# Supplementary Note: Interface Changes in a Nanobody Against a Bacterial RQC Domain

## The tyrosine and its acidic surroundings

The most distinctive feature of this site is a loop tyrosine that directly follows three acidic residues. An aromatic ring beside so much negative charge invites a binder to offer both a flat surface and positive charge. The target is an RQC domain protein from Bacillota. RQC domains are best known from RecQ-family DNA helicases.

Target sequence: MSRRVNRIPVVLDTGNVKELFPEDIKMILRAADMCIMKAARNMLAKILKGSKDKKVLELKLDECPAYGYYHNMKLADIMHYIDWMIDEDYLRIEYEGRLPLLVFSDEGWAIEKETFAQELYQQFCLDVKENNPRVIHKLIKVNRKVILRILDIIEEEGNKEFIPCLEAYKKIETKRIGRRIIEVEKTIKDKV

The binder is a nanobody, a single antibody domain, and its residues are numbered sequentially along the chain shown.

Starting binder sequence: QVQLVESGGGSVQAGGSLRLSCAASGSISSIEYMAWFRQAPGKGREGVAVIGSSSYYADAVKGRFTISQDNAKNTLYLQMNSLKPEDTAMYYCAAALSKLSPDRLFRSHRYLYWGQGTQVTVSS

Computed backbone of the complex, before any changes:
């Protein structure tokens, strides 16, 4: 039997939103990363509102750095911002069955990948000063494209404090990431 | 993080020239486009020139302004010739992280890193 389903319609309403500031775009995308292929716009609005909704707390979405970024706004106005993000192609809707779920556009992902990579790089800069093996445990849980971006940042910044971490990490990585680690180590060891 | 620092602004008589510079530092490998925007008092921020694989210009500056970059020094330039009083504005360097369709190149919200600006004043 064919699985034809009635899709829940999505009608965008940007209200009076003309343009958002770059920081708003980054923070909405940072929260949206928690929702990709998992939830619709309403959950994203609740995260940004800082909602104490049971589902938000059960899924630990209150741990998102963007949680409550718009705590002083009405949910309806937050939805206008989210719809503006979709209208401007930072976010898109893809259906899973009848459900309209959030996904990144290419531009939205490029922004969030950079935002998250920079966030983790800064956290890891503190951890590597202690030669803390926690860095590797955190790295293995991260999206592989974000890991590659973190390695690029380490290379560009030339932070030699990462060398012990990179030596340990390359022992458990063999494919593209493993090769990238070797290149990054060589580059930063050669820097003055 | 990406830091952008503009320099080269100043006062000049109409018909004169200035060259603006923007030094980019930090984690710059993610940048797809660099751009100059400007904002006159009481007006919105407007795009002036964009550089990626090609260069693009606002109609008001075509033939007078040239955008360029020196990748070895991570520096963006704007050569401004035949300056007019209408060119008086705060000039900003900006960077975008993704490829943009042509209709979005001059949309300021597409640029997520910004310098603090450098003032250009053209007297008649």
């Amino acid at each position: 039997m064919s699985r034809r389903v009635n899709r829940i319609p999505v009608v965008l309403d940007t209200g009076n939103v003309k343009e958002l500031f770059p920081e708003d775009i980054k923070m909405i995308l940072r929260a949206a990363d928690m929702c990709i292929m998992k939830a619709a716009r309403n959950m994203l609005a609740k995260i940004l509102k800082g909602s104490k909704d049971k589902k938000v707390l059960e899924l630990k979405l209150d741990e998102c750095p963007a949680y409550g970024y718009y705590h002083n706004m009405k949910l309806a106005d937050i939805m206008h911002y989210i719809d503006w993000m979709i209208d401007e192609d930072y976010l898109r809707i893809e259906y899973e069955g009848r459900l309209p779920l959030l996904v990144f556009s290419d531009e939205g992902w490029a922004i969030e990948k950079e935002t998250f990579a920079q966030e983790l790089y800064q956290q890891f800069c503190l951890d590597v000063k202690e030669n803390n093996p926690r860095v590797i445990h955190k790295l293995i849980k991260v999206n592989r494209k974000v890991i590659l971006r973190i390695l690029d940042i380490i290379e560009e910044e030339g932070n030699k404090e990462f060398i012990p971490c990179l030596e340990a990490y390359k022992k458990i990585e063999t494919k593209r990431i493993g090769r990238r680690i070797i290149e990054v180590e060589k580059t930063i060891k050669d820097k003055v | 993080q990406v830091q952008l620092v503009e320099s080269g602004g100043g006062s000049v008589q109409a018909g004169g020239s200035l060259r603006l510079s923007c030094a980019a530092s930090g984690s710059i490998s993610s940048i797809e486009y660099m751009a100059w925007f400007r904002q006159a008092p009481g007006k919105g921020r407007e795009g002036v020139a964009v550089i990626g694989s090609s260069s693009y210009y606002a109609d008001a500056v075509k033939g007078r302004f040239t955008i360029s970059q020196d990748n070895a020094k991570n520096t963006l330039y704007l050569q401004m010739n035949s300056l007019k009083p209408e060119d008086t504005a705060m000039y900003y360097c900006a960077a975008a992280l993704s490829k943009l369709s042509p209709d979005r190149l001059f949309r300021s919200h597409r640029y997520l890193y910004w310098g603090q600006g450098t003032q250009v004043t053209v007297s008649s």

The tyrosine is target Y90, next to E88 and D89. Nearby helices add E107, E114, E156 and E157, along with a greasier patch around P22 and I111. In the starting model, the binder's CDR3 covers the acidic loop and this patch, while its CDR1 lies along R149, E156 and E157. All structures and outcomes here are computed, not measured, and experiments could disagree with them.

Each round changes the parent, meaning the best design so far.

## The CDR1 edge and the acidic loop

Round 1 makes the mutation G26→R in CDR1. In the parent, G26 only grazes target E157. The mutation is predicted to be damaging, so the parent stays. R26 finds no lasting contact of its own, and neighboring S27 and S29 lose hydrogen bonds to Q118 and E156. Probably the large side chain disturbs a spot that suits glycine.

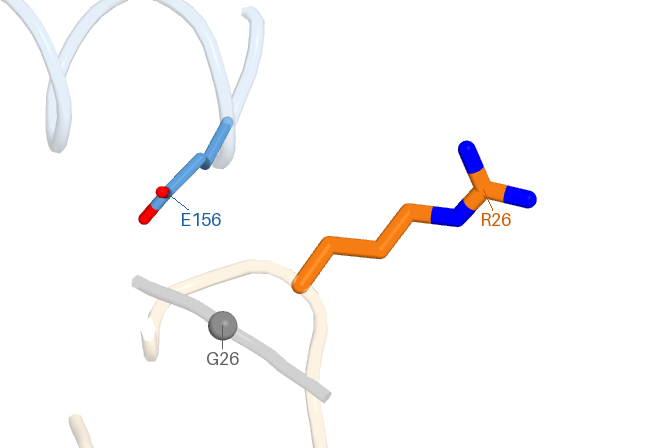
Close-up of G26R, with the old side chain gray, the new one orange and target residue E156 blue; the old binder is laid onto the new pose. Only one of the repeated predictions is pictured each time, with dashes for its possible hydrogen bonds; the discussion ignores those that don't recur across predictions.

Round 2 tests R110→K in CDR3. R110 forms salt bridges with target E88 and E107, hydrogen-bonds to the backbone of E88, and packs against Y90 and E107. Computed binding goes down sharply, and the parent is kept. K110 retains the salt bridges and the hydrogen bond but loses the packing on Y90. Lysine lacks arginine's broad, flat end, which may be what the tyrosine needs.

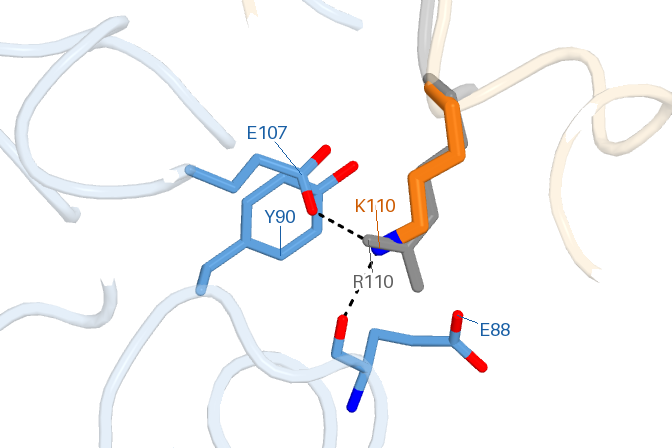
Close-up of R110K with target residues E88, Y90 and E107.

Round 3 brings L97→Y, also in CDR3, where L97 packs against target E114. This mutation is disfavored by the calculation, and the parent does not change. Y97 still packs on E114, and S29 even gains packing on E156, so the contacts do not explain the loss.

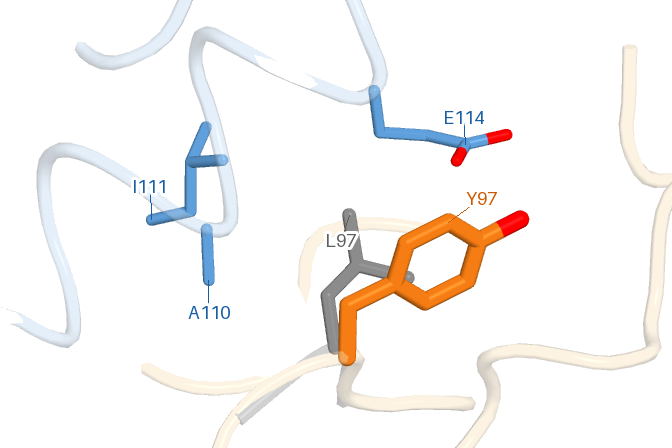
Close-up of L97Y with target residues A110, I111 and E114.

Round 4 returns to CDR1 with S30→Y. S30 touches target E114 and R149 only lightly. Predicted binding is weaker, and the mutation is dropped. Y30 packs on R149, but S27 and S29 lose backbone hydrogen bonds to R149 and E156, and H109 no longer packs on I25. The added bulk seems to cost more than it brings.

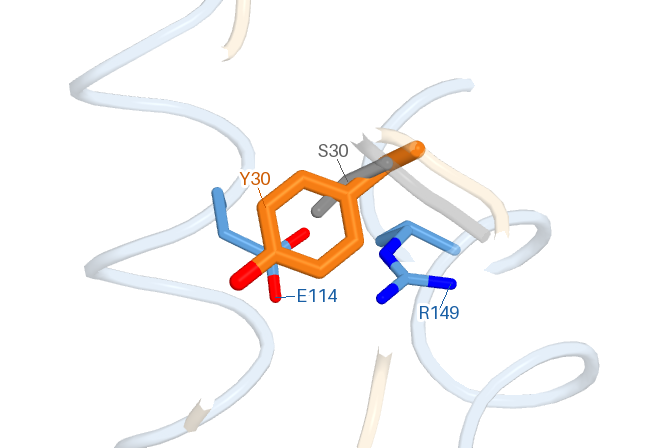
Close-up of S30Y with target residues E114 and R149.

## The greasy patch and the neighboring CDR3 positions

Round 5 cuts a side chain short with L112→A. L112, near the end of CDR3, packs on target P22, K26 and I111. The change is predicted to be highly damaging, and the parent remains. The model no longer places the binder with confidence, so no new contacts can be read. Alanine is likely too small to fill the space that leucine occupies.

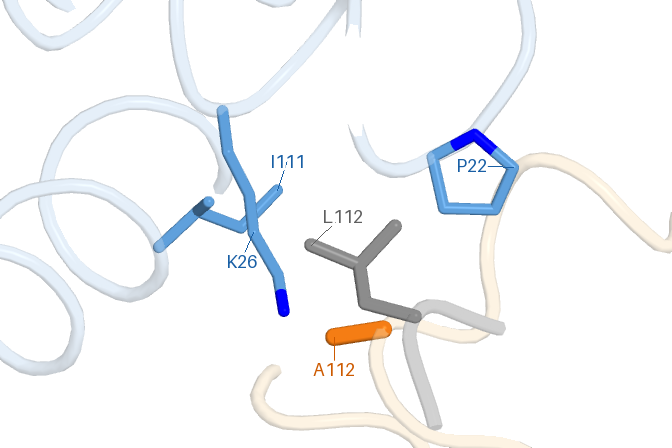
Close-up of L112A with target residues P22, K26 and I111.

Round 6 swaps one greasy side chain for another, L100→I. L100 makes only slight contact with target E107. The calculation disfavors the mutation, and the parent carries on. I100 touches E107 just as lightly, which leaves the result unexplained.

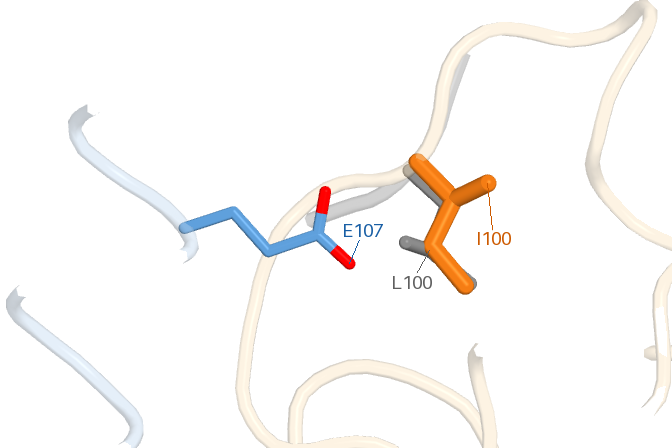
Close-up of L100I with target residue E107.

Round 7 combines R107→M/L112→A. R107 holds a salt bridge with target E88, and L112 packs on P22, K26 and I111. Predicted binding is far weaker, and neither mutation is kept. Again the placement is too uncertain to yield contacts. L112→A is already highly damaging alone, so the pair cannot show what losing the charge at 107 costs.

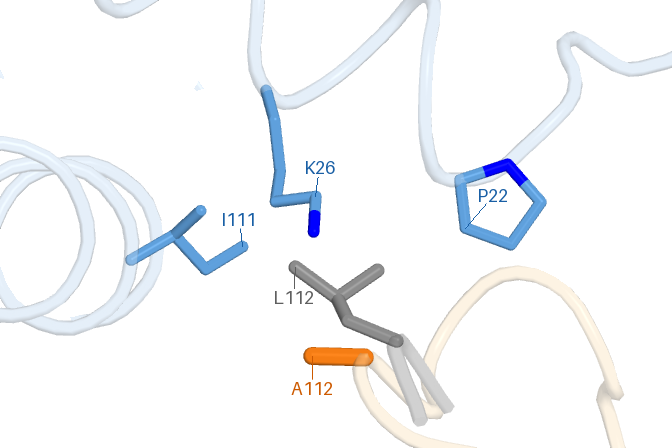
Close-up of L112A, from the R107M/L112A design, with target residues P22, K26 and I111.

Round 8 removes a hydroxyl with S108→A. S108 hydrogen-bonds to target E19. The mutation is predicted to be tolerated, with no real change in binding, and the parent is retained. A108 has no lasting contact, and L112 loses its packing on I111. The hydrogen bond to E19 therefore appears to contribute little overall.

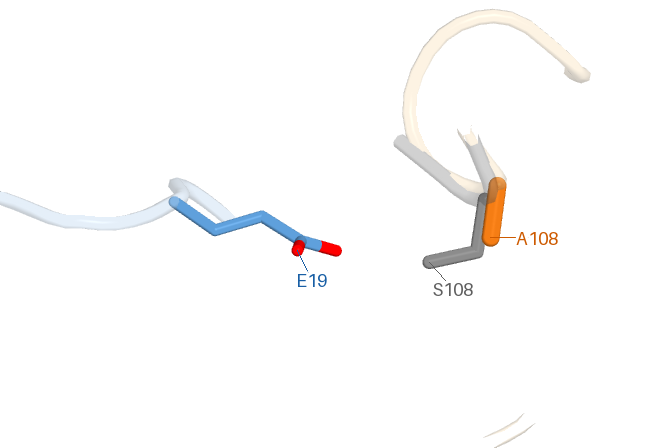
Close-up of S108A with target residue E19.

## CDR1 and the middle of CDR3

Round 9 joins S30→A/D103→E. S30 lightly touches target E114 and R149; D103, in CDR3, has no lasting target contact. Together they are predicted to be advantageous, and the double mutant becomes the parent. A30 keeps the same light touches, E103 still contacts nothing, and L112 loses packing on I111. The contacts do not account for the gain, nor can it be assigned to either mutation.

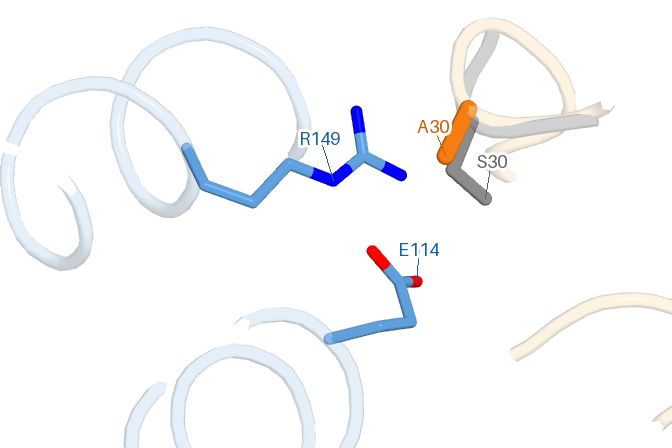
Close-up of S30A, from the S30A/D103E design, with target residues E114 and R149.

Round 10 makes Y33→V in CDR1, at a residue with no lasting target contact. Computed binding goes up, and V33 joins the parent. V33 does not reach the target either, though L97 now also packs on A110. Any benefit is probably indirect, through how the binder's own loops settle.

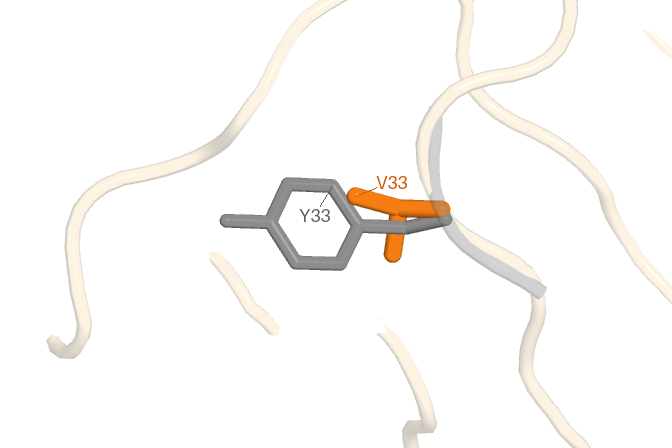
Close-up of Y33V, where no target residue is close enough to be drawn.

Round 11 tries I28→T. I28 meets target E156 through a backbone hydrogen bond. The mutation is tolerated, predicted binding is about level, and the parent stands. T28 keeps that bond, and R104 gains a salt bridge with D89. Since the backbone makes the contact, the side chain plausibly matters less.

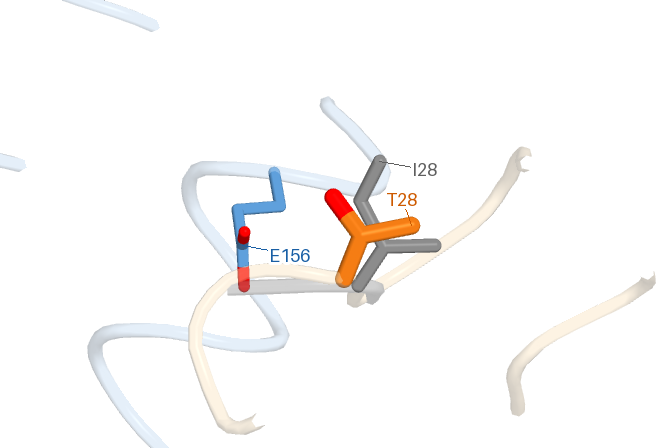
Close-up of I28T with target residue E156.

Round 12 goes back to position 97 with L97→R. In the current parent, L97 packs on target A110 and E114. This is predicted to be severely damaging, and the leucine stays. R97 gains a salt bridge with E114, and other CDR3 residues pick up contacts, but R97 also comes near R149, another positive charge. S27 loses its backbone hydrogen bond to R149 and its packing on I153 and E156. Repulsion between the two arginines may contribute.

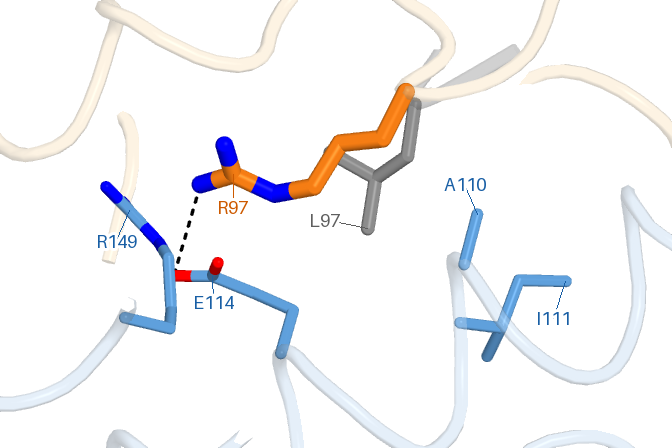
Close-up of L97R with target residues A110, I111, E114 and R149.

Round 13 revisits position 100 with L100→V, where leucine again only brushes target E107. The calculation sees no meaningful difference, and the parent is unchanged. V100 brushes E107 in the same way, while S27, R110 and L112 each gain a contact. Those extras evidently add little to the prediction.

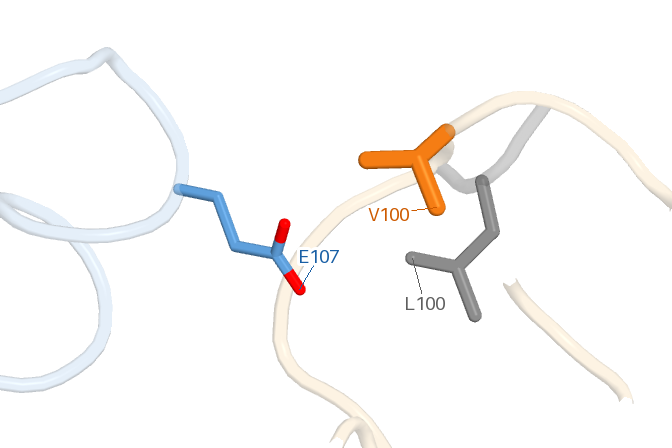
Close-up of L100V with target residue E107.

Round 14 makes A30→Y, placing tyrosine where alanine lightly touches target E114 and R149. Computed binding goes down by a large margin, and A30 is kept. Y30 packs on R149 and D152 and hydrogen-bonds to D152, yet S27 loses contacts with E156 and E157, and Y113 loses its hydrogen bond to E114. As with S30→Y, bulk here seems to come at the neighbors' expense.

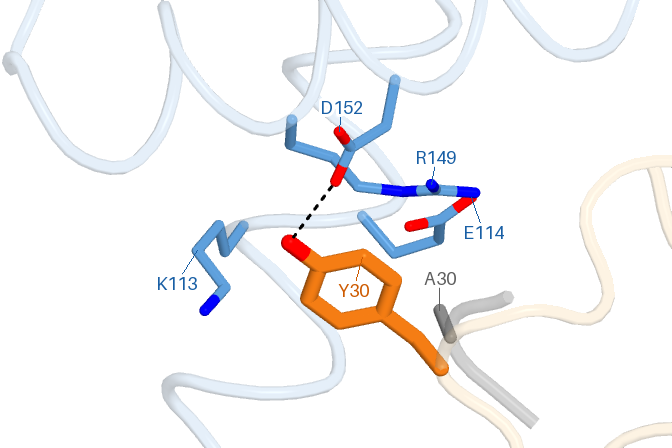
Close-up of A30Y with target residues K113, E114, R149 and D152.

## The CDR3 arm, from the acidic loop to the greasy patch

Round 15 pairs R104→K/H109→K. R104 has a salt bridge with target E107. H109 packs on E19, I25, W84 and Y90, hydrogen-bonds to E19, and makes a backbone hydrogen bond to Y90. The pair is predicted to be highly damaging and is not adopted. K104 bridges both D89 and E107; K109 gains a salt bridge with E88 but keeps only the packing on E19. Losing histidine's aromatic ring beside W84 and Y90 is a likely factor, though the two mutations are not separated.

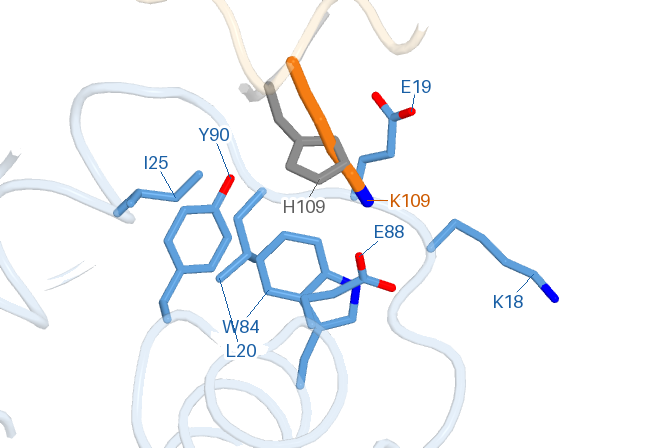
Close-up of H109K, from the R104K/H109K design, with nearby target residues including E19, I25, W84, E88 and Y90.

Round 16 combines L112→A/Y113→K. L112 packs on target K26, and Y113 hydrogen-bonds to E114. Predicted binding is much weaker, and the parent holds. The binder has no reliable placement, so new contacts cannot be described. Alanine at 112 is enough to do this in an earlier parent, which leaves the effect of K113 unknown.

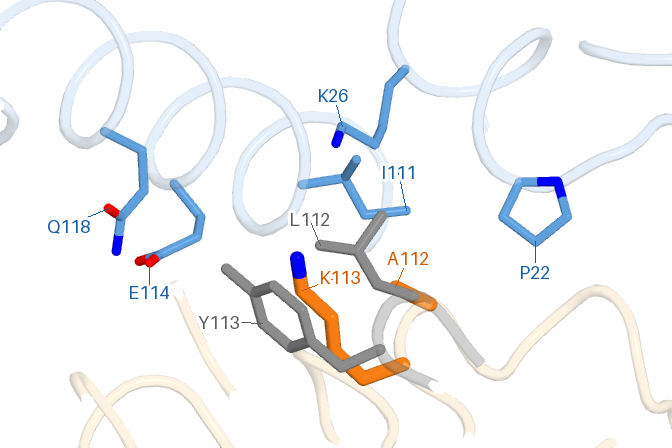
Close-up of Y113K/L112A with target residues P22, K26, I111, E114 and Q118.

Round 17 introduces Y111→R. Y111 makes only faint contact with target P22. The calculation strongly disfavors the mutation, and tyrosine remains. Once more the model settles on no dependable placement. Such light contact cannot explain so large a loss; replacing an aromatic ring with a charge may upset the loop itself.

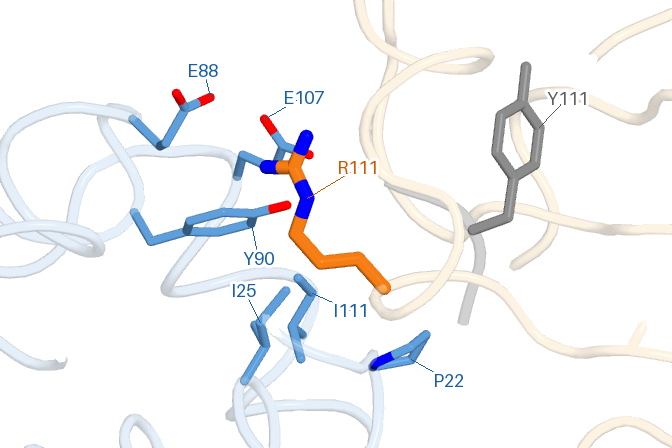
Close-up of Y111R, with the variant laid onto the earlier design's pose and target residues including P22, E88, Y90 and I111.

Round 18 makes L112→I, at a leucine that packs on target K26. The mutation is predicted to be advantageous and enters the parent. I112 packs on both K26 and I111, while S27, R104 and Y113 each gain a contact, with E157, D89 and E114 respectively. Isoleucine stays greasy but is shaped differently, which may suit this patch better.

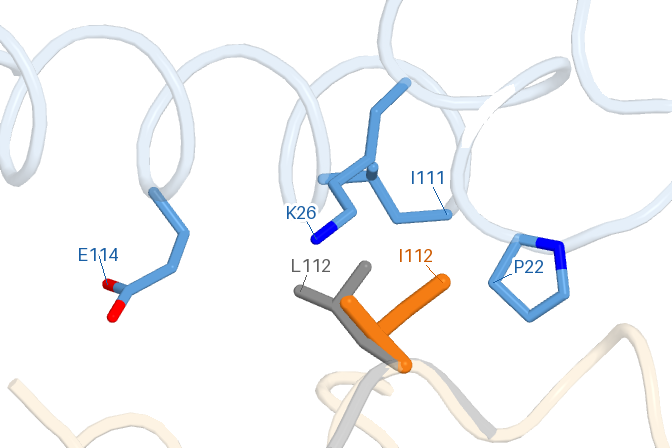
Close-up of L112I with target residues P22, K26, I111 and E114.

## The final design and what this target wants

The best design overall carries S30→A, D103→E, Y33→V and L112→I, and its predicted binding is far stronger than the starting binder's.

Final binder sequence: QVQLVESGGGSVQAGGSLRLSCAASGSISAIEVMAWFRQAPGKGREGVAVIGSSSYYADAVKGRFTISQDNAKNTLYLQMNSLKPEDTAMYYCAAALSKLSPERLFRSHRYIYWGQGTQVTVSS

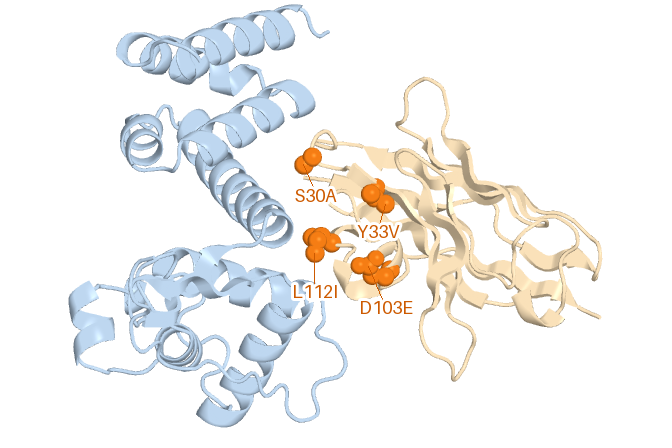
The whole final complex, with the target pale blue, the binder pale orange, and the side chains that differ from the start shown as orange spheres.

The predictions favor a binder that brings positive charge and flat surfaces to the acidic loop. Position 110 wants arginine: lysine keeps the charge contacts with E88 and E107 but loses Y90, and scores far worse. Position 109 probably wants an aromatic side chain against W84 and Y90, although its lysine variant was only tried alongside another change. Arginine at 107 suits E88 on charge grounds, but its own contribution is untested.

Position 112 needs a sizable greasy side chain against K26 and I111. Isoleucine is favored over leucine, and alanine is best avoided. Position 97 also favors leucine, since both tyrosine and arginine are predicted to weaken binding.

In CDR1, the predictions favor small residues: glycine at 26, and alanine or serine rather than tyrosine at 30. Valine at 33 is favored without touching the target. Positions 28 and 108 appear forgiving of the single changes tried. Position 100 accepts valine, while isoleucine does worse in an earlier parent, so its preference is unsettled. Tyrosine at 111 is best left alone, at least in place of arginine.

The broader lesson is that a new contact is not a gain in itself. Tyrosine at 30 and arginine at 97 both add contacts, yet predicted binding falls as neighboring ones disappear.